# A helical minibinder against a bacterial sulfur carrier

The target was the sulfur carrier subunit of a bacterial molybdopterin synthase: MLKVDLEVFGQLLPGIPRRQSLALESPMTVGEIASQLGLKPEEIGLISINGVQSELEDKVSTDCRLCFFPPVSGG

The starting design was an 80-residue minibinder: PSPKAIIEKQLGKLSPEVVRLVNEAIEELRKAGYEDIARLANEADMKIMSDLEGKISDDDLMSIFIIFIFAQQVVMKEQQ

Predicted structure:
Amino acid sequence: MLKVDLEVFGQLLPGIPRRQSLALESPMTVGEIASQLGLKPEEIGLISINGVQSELEDKVSTDCRLCFFPPVSGG
Amino acid sequence: PSPKAIIEKQLGKLSPEVVRLVNEAIEELRKAGYEDIARLANEADMKIMSDLEGKISDDDLMSIFIIFIFAQQVVMKEQQ
């Protein structure tokens, strides 16, 4: 089981806490995790794993802190 | 937009006190070895967020997170 500490900013998931912990039975891509959360790729502006900018294609295969940010268009 | 432009935009959303704390942490990153920058940026980010949790808005916390994501890229590029 992989422990993923999730943070979702900018109300990308309304009604869901900014922080939550996920348990993954096996490695998954960031995009697969986003899909299970109900996030569409076009709604995501920035992704980070352990503070390092990441992409939808990156694989989560160890315990980590995963963050999703909205587009930074409005200032 | 460039990492520097993103950092400046996000800093503009923060109070002068928070800006000073963030800039001090970024200066400490410049002193680190290349292979340590990402880890130290993550640690500095988490410490600042822990110290400020409940004292600033969630939007300000987000800005701090974004700043450290891009600040490590700037500092790493400076050392190339």

The site combined hydrophobic target residues (F9, L46, F69, P70), a loop running from N50 to Q53, and the arginines R18, R19 and R65. The binder met it mainly with helices 3 and 4 and the loop between them. All structures and binding outcomes here were predicted by computer, and none was measured.

Each variant was built on and compared with the baseline, meaning the best design up to that point. Its substitutions were carried forward only where stated, and all were made in the binder.

## The rim and the arginine contacts

The first variant combined K9H and A38F. Binder K9, on helix 1, had grazed target V72, S73 and G74, while A38, on helix 3, had just reached target V52. The pair came out behind in the prediction. F38 now rested against V52 and H9 brushed the target's tail, but binder M46 lost its contact with target R65. The added ring may have nudged helix 3 out of place.

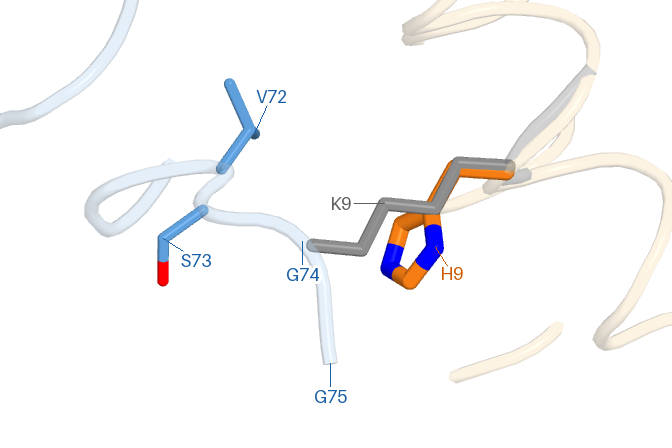
K9H beside target V72, S73, G74 and G75, with the old side chain in gray, the new one in orange and target residues in blue. Throughout, dashed lines are the polar contacts of just the one model drawn; the text goes by what most predictions agree on, which may be fewer bonds.

E53W and Q72F replaced two polar residues with aromatic ones. Binder E53 had formed salt bridges with target R18 and R19, and Q72 had hydrogen-bonded to the backbone of target G51 while lying against V52. This variant was expected to reduce affinity sharply, and it could not be placed reliably on the target. Tryptophan lacks the charge and phenylalanine the hydrogen-bonding amide, so either loss could have been responsible.

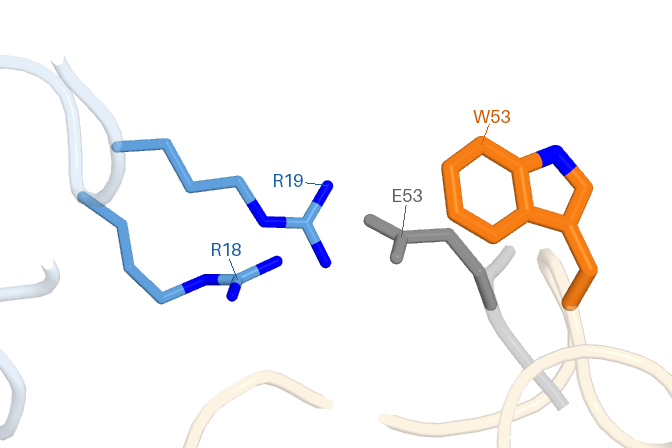
E53W near target R18 and R19, with the variant overlaid on the baseline pose.

Next came M46E and F70K. Binder M46 had leaned on target R65, and F70 had covered target L46 and Q53. The variant underperformed badly in silico. E46 found no lasting partner, although its charge might have suited R65. K70 retained only the L46 contact, and binder F65 lost touch with target E7. Both positions probably supplied nonpolar surface that charged side chains replaced poorly.

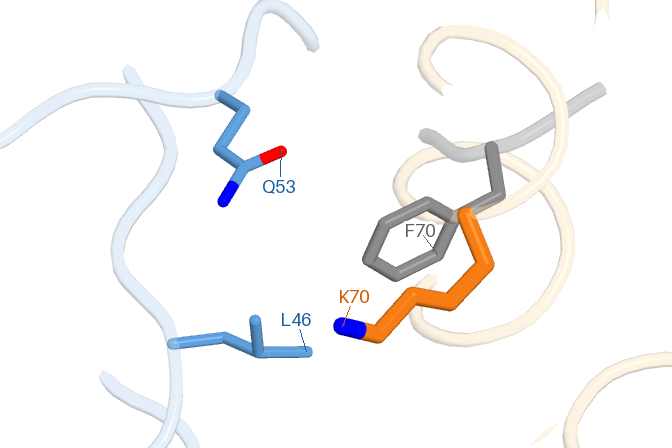
F70K with target L46 and Q53.

## Helix 4 and the hydrophobic patch

M62K and I69S altered the face of helix 4. Binder M62 had nestled against target F9, F69 and P70, and I69 against target L46, S48, Q53 and F69. Together they were predicted to be very harmful, and no dependable bound arrangement emerged. Burying a lysine among rings costs it its water, and serine fills less space than isoleucine; either could have disrupted the patch.

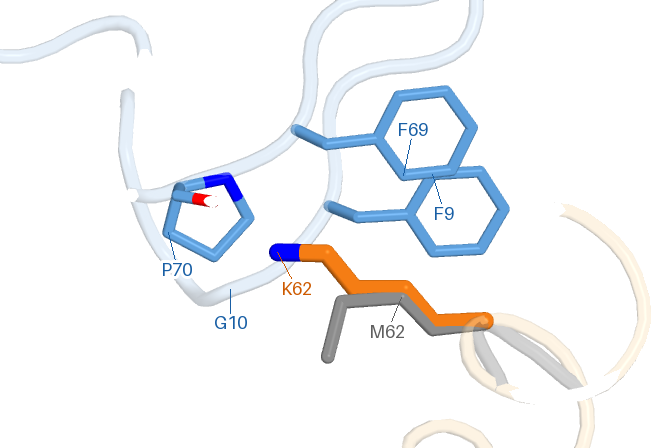
M62K among target F9, G10, F69 and P70, superimposed on the baseline pose.

Another variant paired K9A with F65M. Binder K9 had only skimmed the target's tail, whereas F65 had spread across target E7, F9, R65, C67 and F69. This one came out ahead in the prediction and became the baseline, with both substitutions carried forward. A9 made no persistent contact, and M65 kept target F9, C67 and F69. A flexible methionine may have fitted more easily than a rigid ring, although removing the lysine could also have contributed.

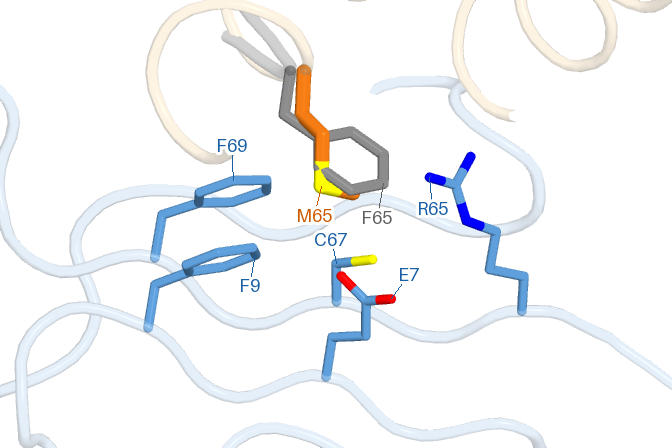
F65M facing target E7, F9, R65, C67 and F69.

On this baseline, D45A was combined with I69S. Binder D45 had made a salt bridge with target R65, and I69 still lay against target L46, S48, Q53 and F69. The pair was expected to hurt considerably, and the binder's placement became uncertain. Serine at 69 had now appeared twice with a similar result, which cast suspicion on it, but the deleted charge was also a plausible cause.

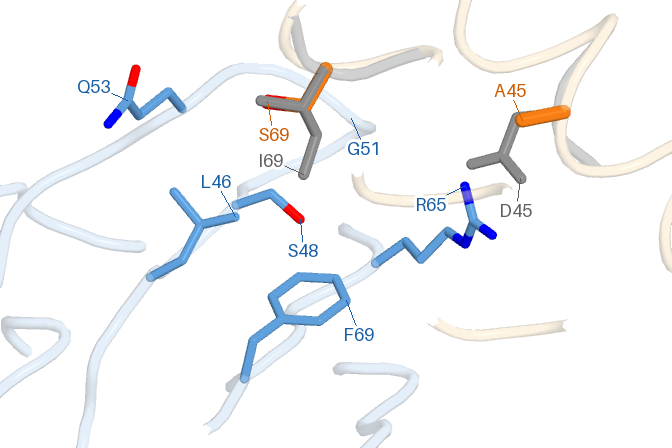
I69S and D45A overlaid on the baseline pose, with target L46, S48, Q53, R65 and F69.

L61G and M62I changed adjacent residues. Binder L61 had scarcely reached target R18, while M62 had contacted target F9, F69 and P70. The variant fell far behind in the prediction. I62 kept the two phenylalanines but not P70, and G61 had no stable partner. Binder E53 also lost its bridge to target R19, and D58 its packing against target R18. Glycine may have loosened the helix, and branched isoleucine may have lacked methionine's reach.

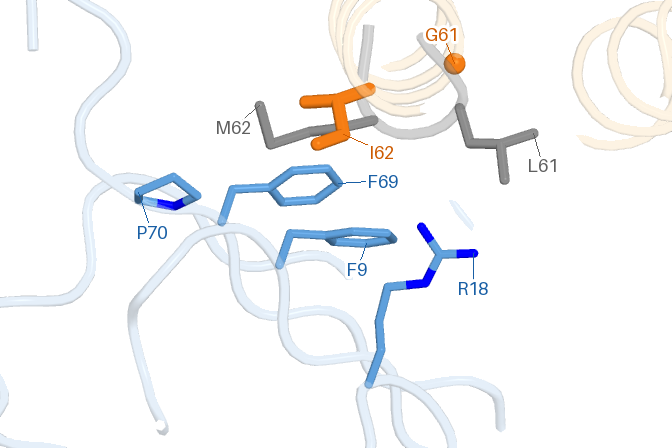
M62I and L61G with target F9, R18, F69 and P70.

## Around the target's N50 to Q53 loop

P1L was tested with Q72M. Binder P1 had no consistent contact in the baseline, and Q72 hydrogen-bonded to the backbone of target G51. A large reduction in affinity was expected. L1 remained unengaged, while M72 lay against target V52 without the hydrogen bond. As with phenylalanine earlier, a nonpolar side chain seemed a poor replacement for the amide.

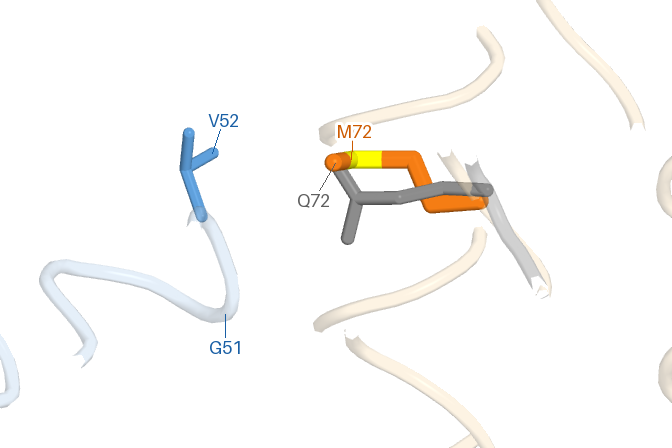
Q72M next to target G51 and V52.

M62V and I69K shortened the binder residue facing target F9, F69 and P70 and put a charge on the one facing target L46, S48, Q53 and F69. The combination underperformed severely in silico and yielded no trustworthy pose. Valine may have left a gap, and lysine would presumably have carried its charge into a largely nonpolar site.

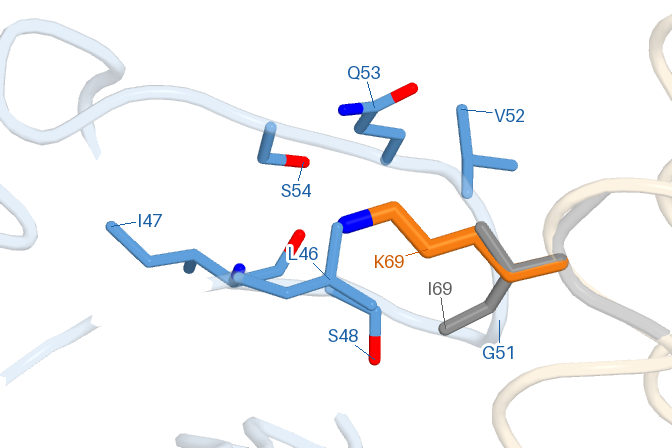
I69K superimposed on the baseline pose, near target L46, S48, V52 and Q53.

In the variant with R39I and Q73E, binder R39 had held no regular partner, while Q73 had hydrogen-bonded to target Q53. The result was predicted to be strongly harmful. I39 stayed out of the interface, and E73 only brushed Q53. Glutamate resembles glutamine in shape but cannot donate a side-chain hydrogen bond, which might explain the result, though an effect of R39I on the binder itself remained possible.

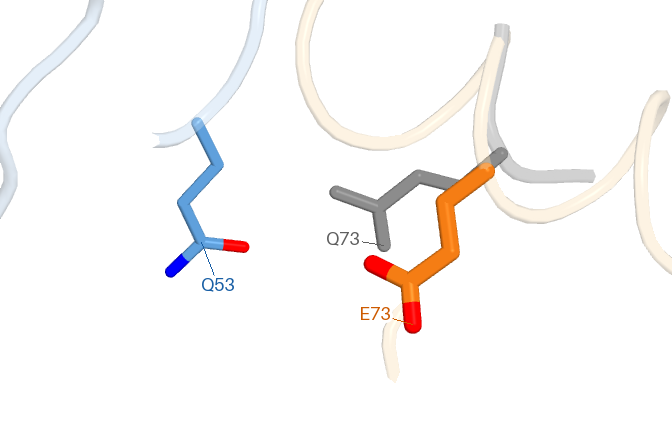
Q73E opposite target Q53.

P1A then accompanied N42R. Binder P1 had been free of lasting contacts, whereas N42 had rested on target N50 and hydrogen-bonded to target R65. This pair was expected to hurt greatly. R42 still touched N50, but the hydrogen bond disappeared. Binder M46, M65 and F70 lost target R65, C67 and Q53 respectively, while binder L61 gained target F9. A long, positive side chain near a target arginine probably disturbed the wider fit.

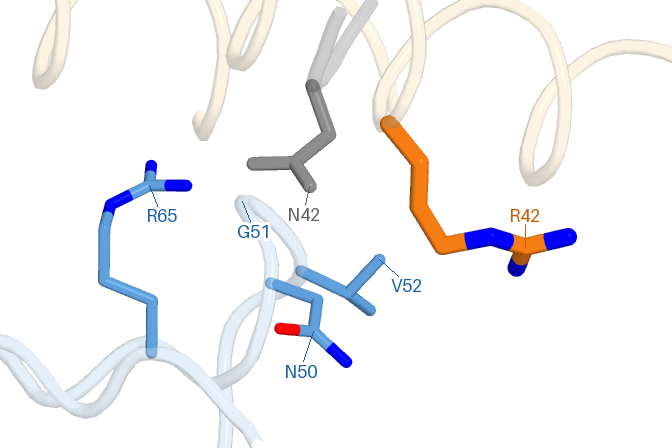
N42R with target N50, G51, V52 and R65.

## Target F69 and the surrounding polar contacts

I7V and M65S made two side chains smaller. Binder I7, on helix 1, had no sustained contact with the target, and M65 had touched target F9, C67 and F69. The variant outperformed the baseline in silico and replaced it, so both substitutions were kept. V7 stayed off the target and S65 touched only F69. Elsewhere, binder N42 gained packing against target G51 and M49 against target F9, while D58 lost its packing against target R18 but kept the salt bridge. A small residue at 65 may have let helix 3 settle closer, although I7V could have acted through the binder's fold.

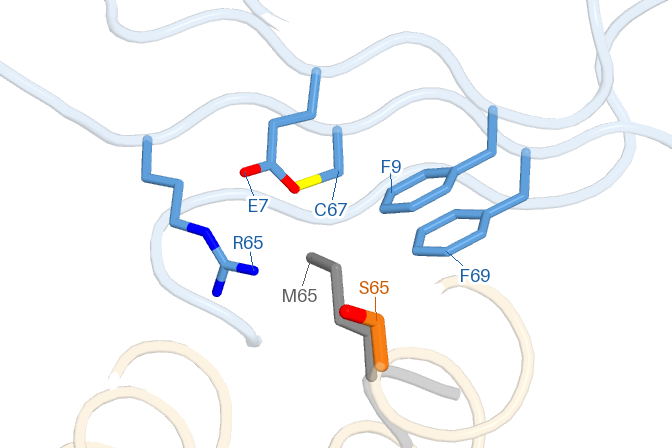
M65S shown with target E7, F9, R65, C67 and F69.

N42T and E53F followed. Binder N42 now lay against target N50 and G51, hydrogen-bonding to the G51 backbone and to R65, and E53 bridged target R18 and R19. The variant came out far behind in the prediction. T42 offered only a hydrogen bond to the backbone of N50, and F53 hardly reached R18. Losing polar contacts at two separate parts of the site was the likely cause.

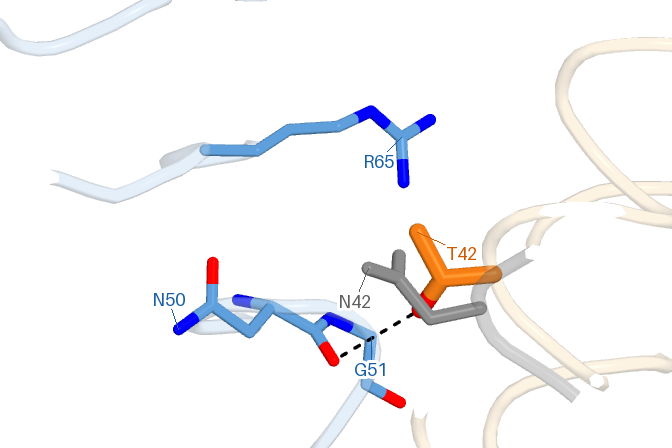
N42T beside target N50, G51 and R65.

S65T added a methyl group and I66V removed one. Binder S65 had contacted target F69, and I66 target L46 and F69. The pair was predicted to be harmless but brought no clear gain, so the baseline stood. T65 and V66 preserved those contacts, and V66 also reached target V72. These positions apparently tolerated small changes that conserved their chemistry, unless the two effects cancelled.

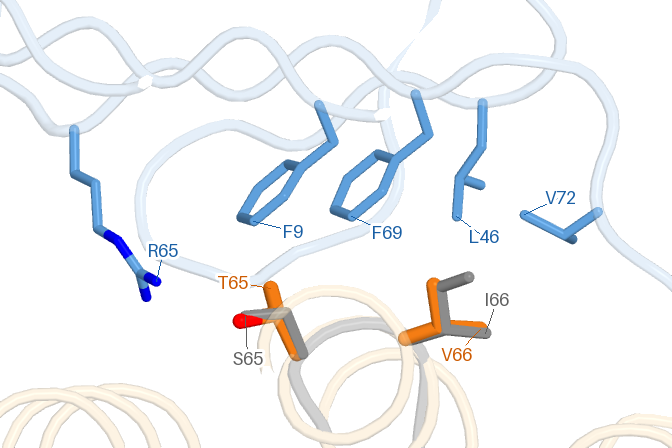
I66V and S65T with target F9, L46, R65, F69 and V72.

## The arginines and the strand surface

D58L and L61K lay early in helix 4. Binder D58 had formed a salt bridge with target R18, and L61 had lightly touched target F9 and R18. The variant was expected to reduce affinity greatly, and its position on the target was unresolved. Removing an acid and adding a base near R18 could have turned local attraction into repulsion.

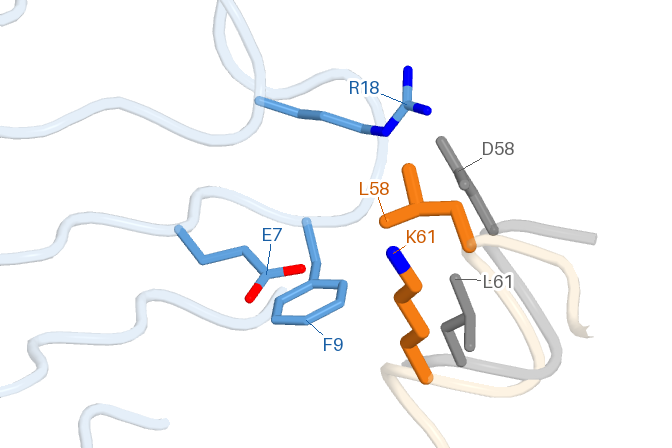
D58L and L61K laid over the baseline pose, with target E7, F9 and R18.

With M46Y and E53D, the binder residue resting on target R65 became aromatic, and the acid bridging target R18 and R19 became shorter. The variant underperformed in silico. Yet Y46 still lay against R65 and D53 kept both salt bridges, so the contacts did not account for the decline.

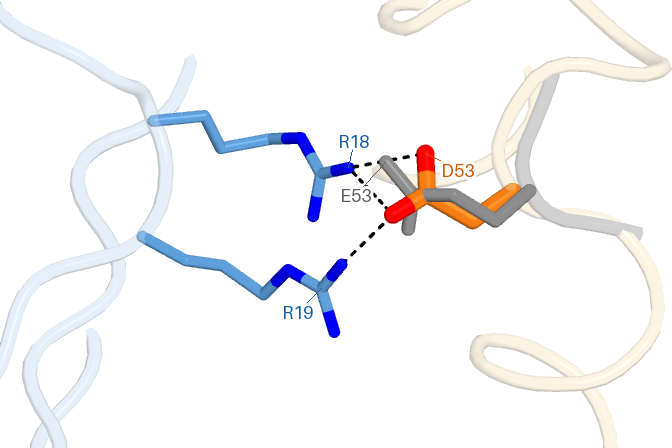
E53D facing target R18 and R19.

L61E was paired with I69H. Binder L61 had sat at the fringe of target F9 and R18, while I69 had fitted among target L46, S48, Q53 and F69. These substitutions were predicted to be highly harmful, leaving no credible model of the complex. A flat, polar histidine probably suited the site poorly, in line with serine and lysine, though L61E might have shared the blame.

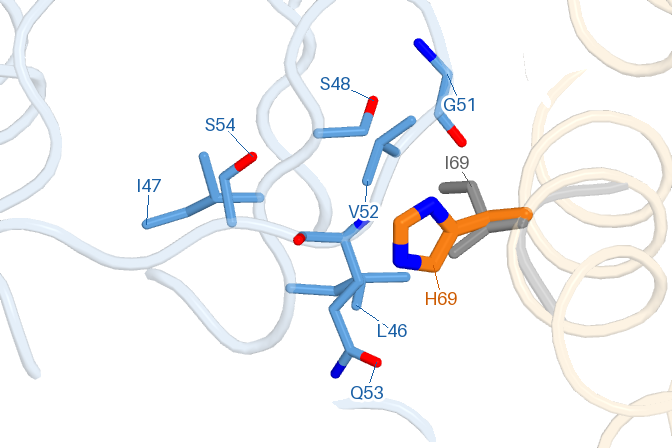
I69H overlaid on the baseline pose, among target L46, S48, V52 and Q53.

N42H and I69E changed that same isoleucine along with the asparagine that had engaged target N50, G51 and R65. The prediction put this variant far behind, and the binder shifted on the target. E69 hydrogen-bonded to target S48, formed a salt bridge with R65 and touched C67 and F69, while H42 moved against target R19. Binder M46, M62 and S65 gained target R19, V72 and F9 respectively, but D45 and M46 lost target R65, and M49 lost target F9. The new contacts seemingly could not repay the loss of the earlier arrangement.

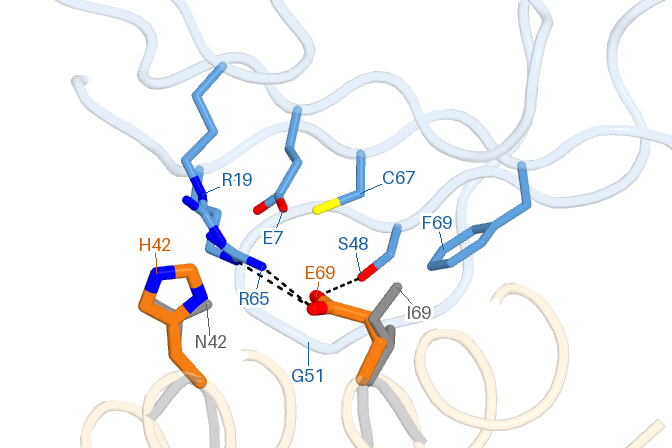
I69E and N42H with target R19, S48, R65, C67 and F69, the baseline binder overlaid on the variant's pose.

M46Y was also combined with Q73T. Binder M46 had leaned on target R65, and Q73 had hydrogen-bonded to target Q53. The pair was expected to hurt substantially. This time Y46 hydrogen-bonded to target R19, and T73 had no stable contact. Threonine was probably too short to reach Q53, although tyrosine at 46 had now featured in two declines and could not be cleared.

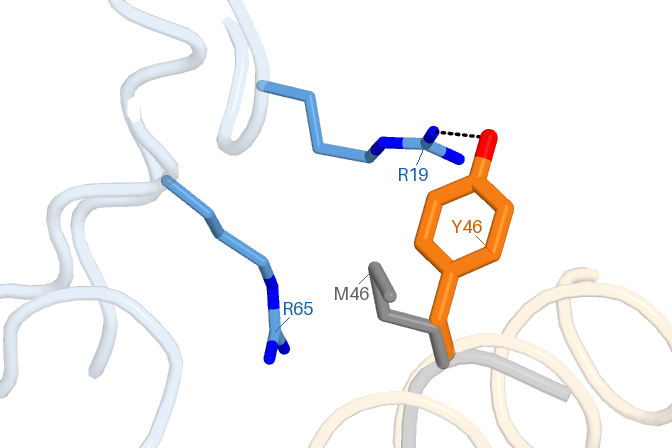
M46Y with target R19 and R65.

## The interface as a whole

The best design carried I7V, K9A and F65S relative to the start, which it far outperformed in silico, and its interface was predicted with confidence: PSPKAIVEAQLGKLSPEVVRLVNEAIEELRKAGYEDIARLANEADMKIMSDLEGKISDDDLMSISIIFIFAQQVVMKEQQ

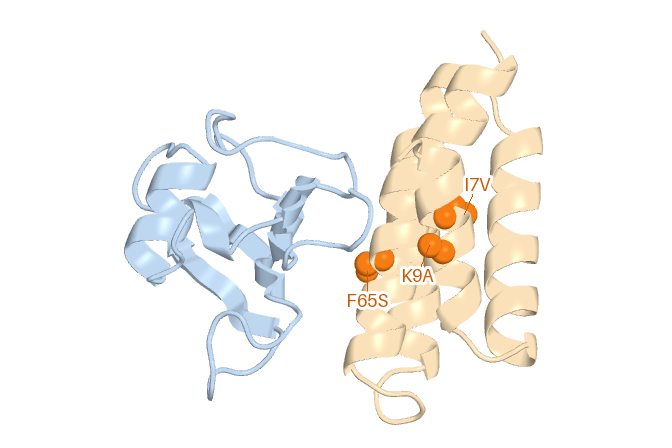
The final complex, with the target in pale blue, the binder in pale orange and side chains that differ from the start as orange spheres.

Because substitutions came in pairs, preferences at single positions remained inferences. The predictions favored a hydrophobic face on binder helix 4: methionine at 62 against target F9, F69 and P70, isoleucine at 69 against target L46 and F69, isoleucine or valine at 66, and phenylalanine at 70. At binder position 65 they favored a small serine or threonine, even though larger residues touched more of the target.

Around that face, they favored binder amides with the right reach: N42 for target G51 and R65, Q72 for the target G51 backbone, and Q73 for target Q53. The target's arginines were best met by binder acids, with D45 facing R65, E53 facing R18 and R19, and D58 facing R18. Binder M46 and M49 added packing against target R65 and F9.

The predictions argued against charged or polar residues at binder positions 62, 69 and 70, shorter branched ones at 62, glutamate or tyrosine at 46, and replacing the interface amides or acids, even where the replacement made new contacts.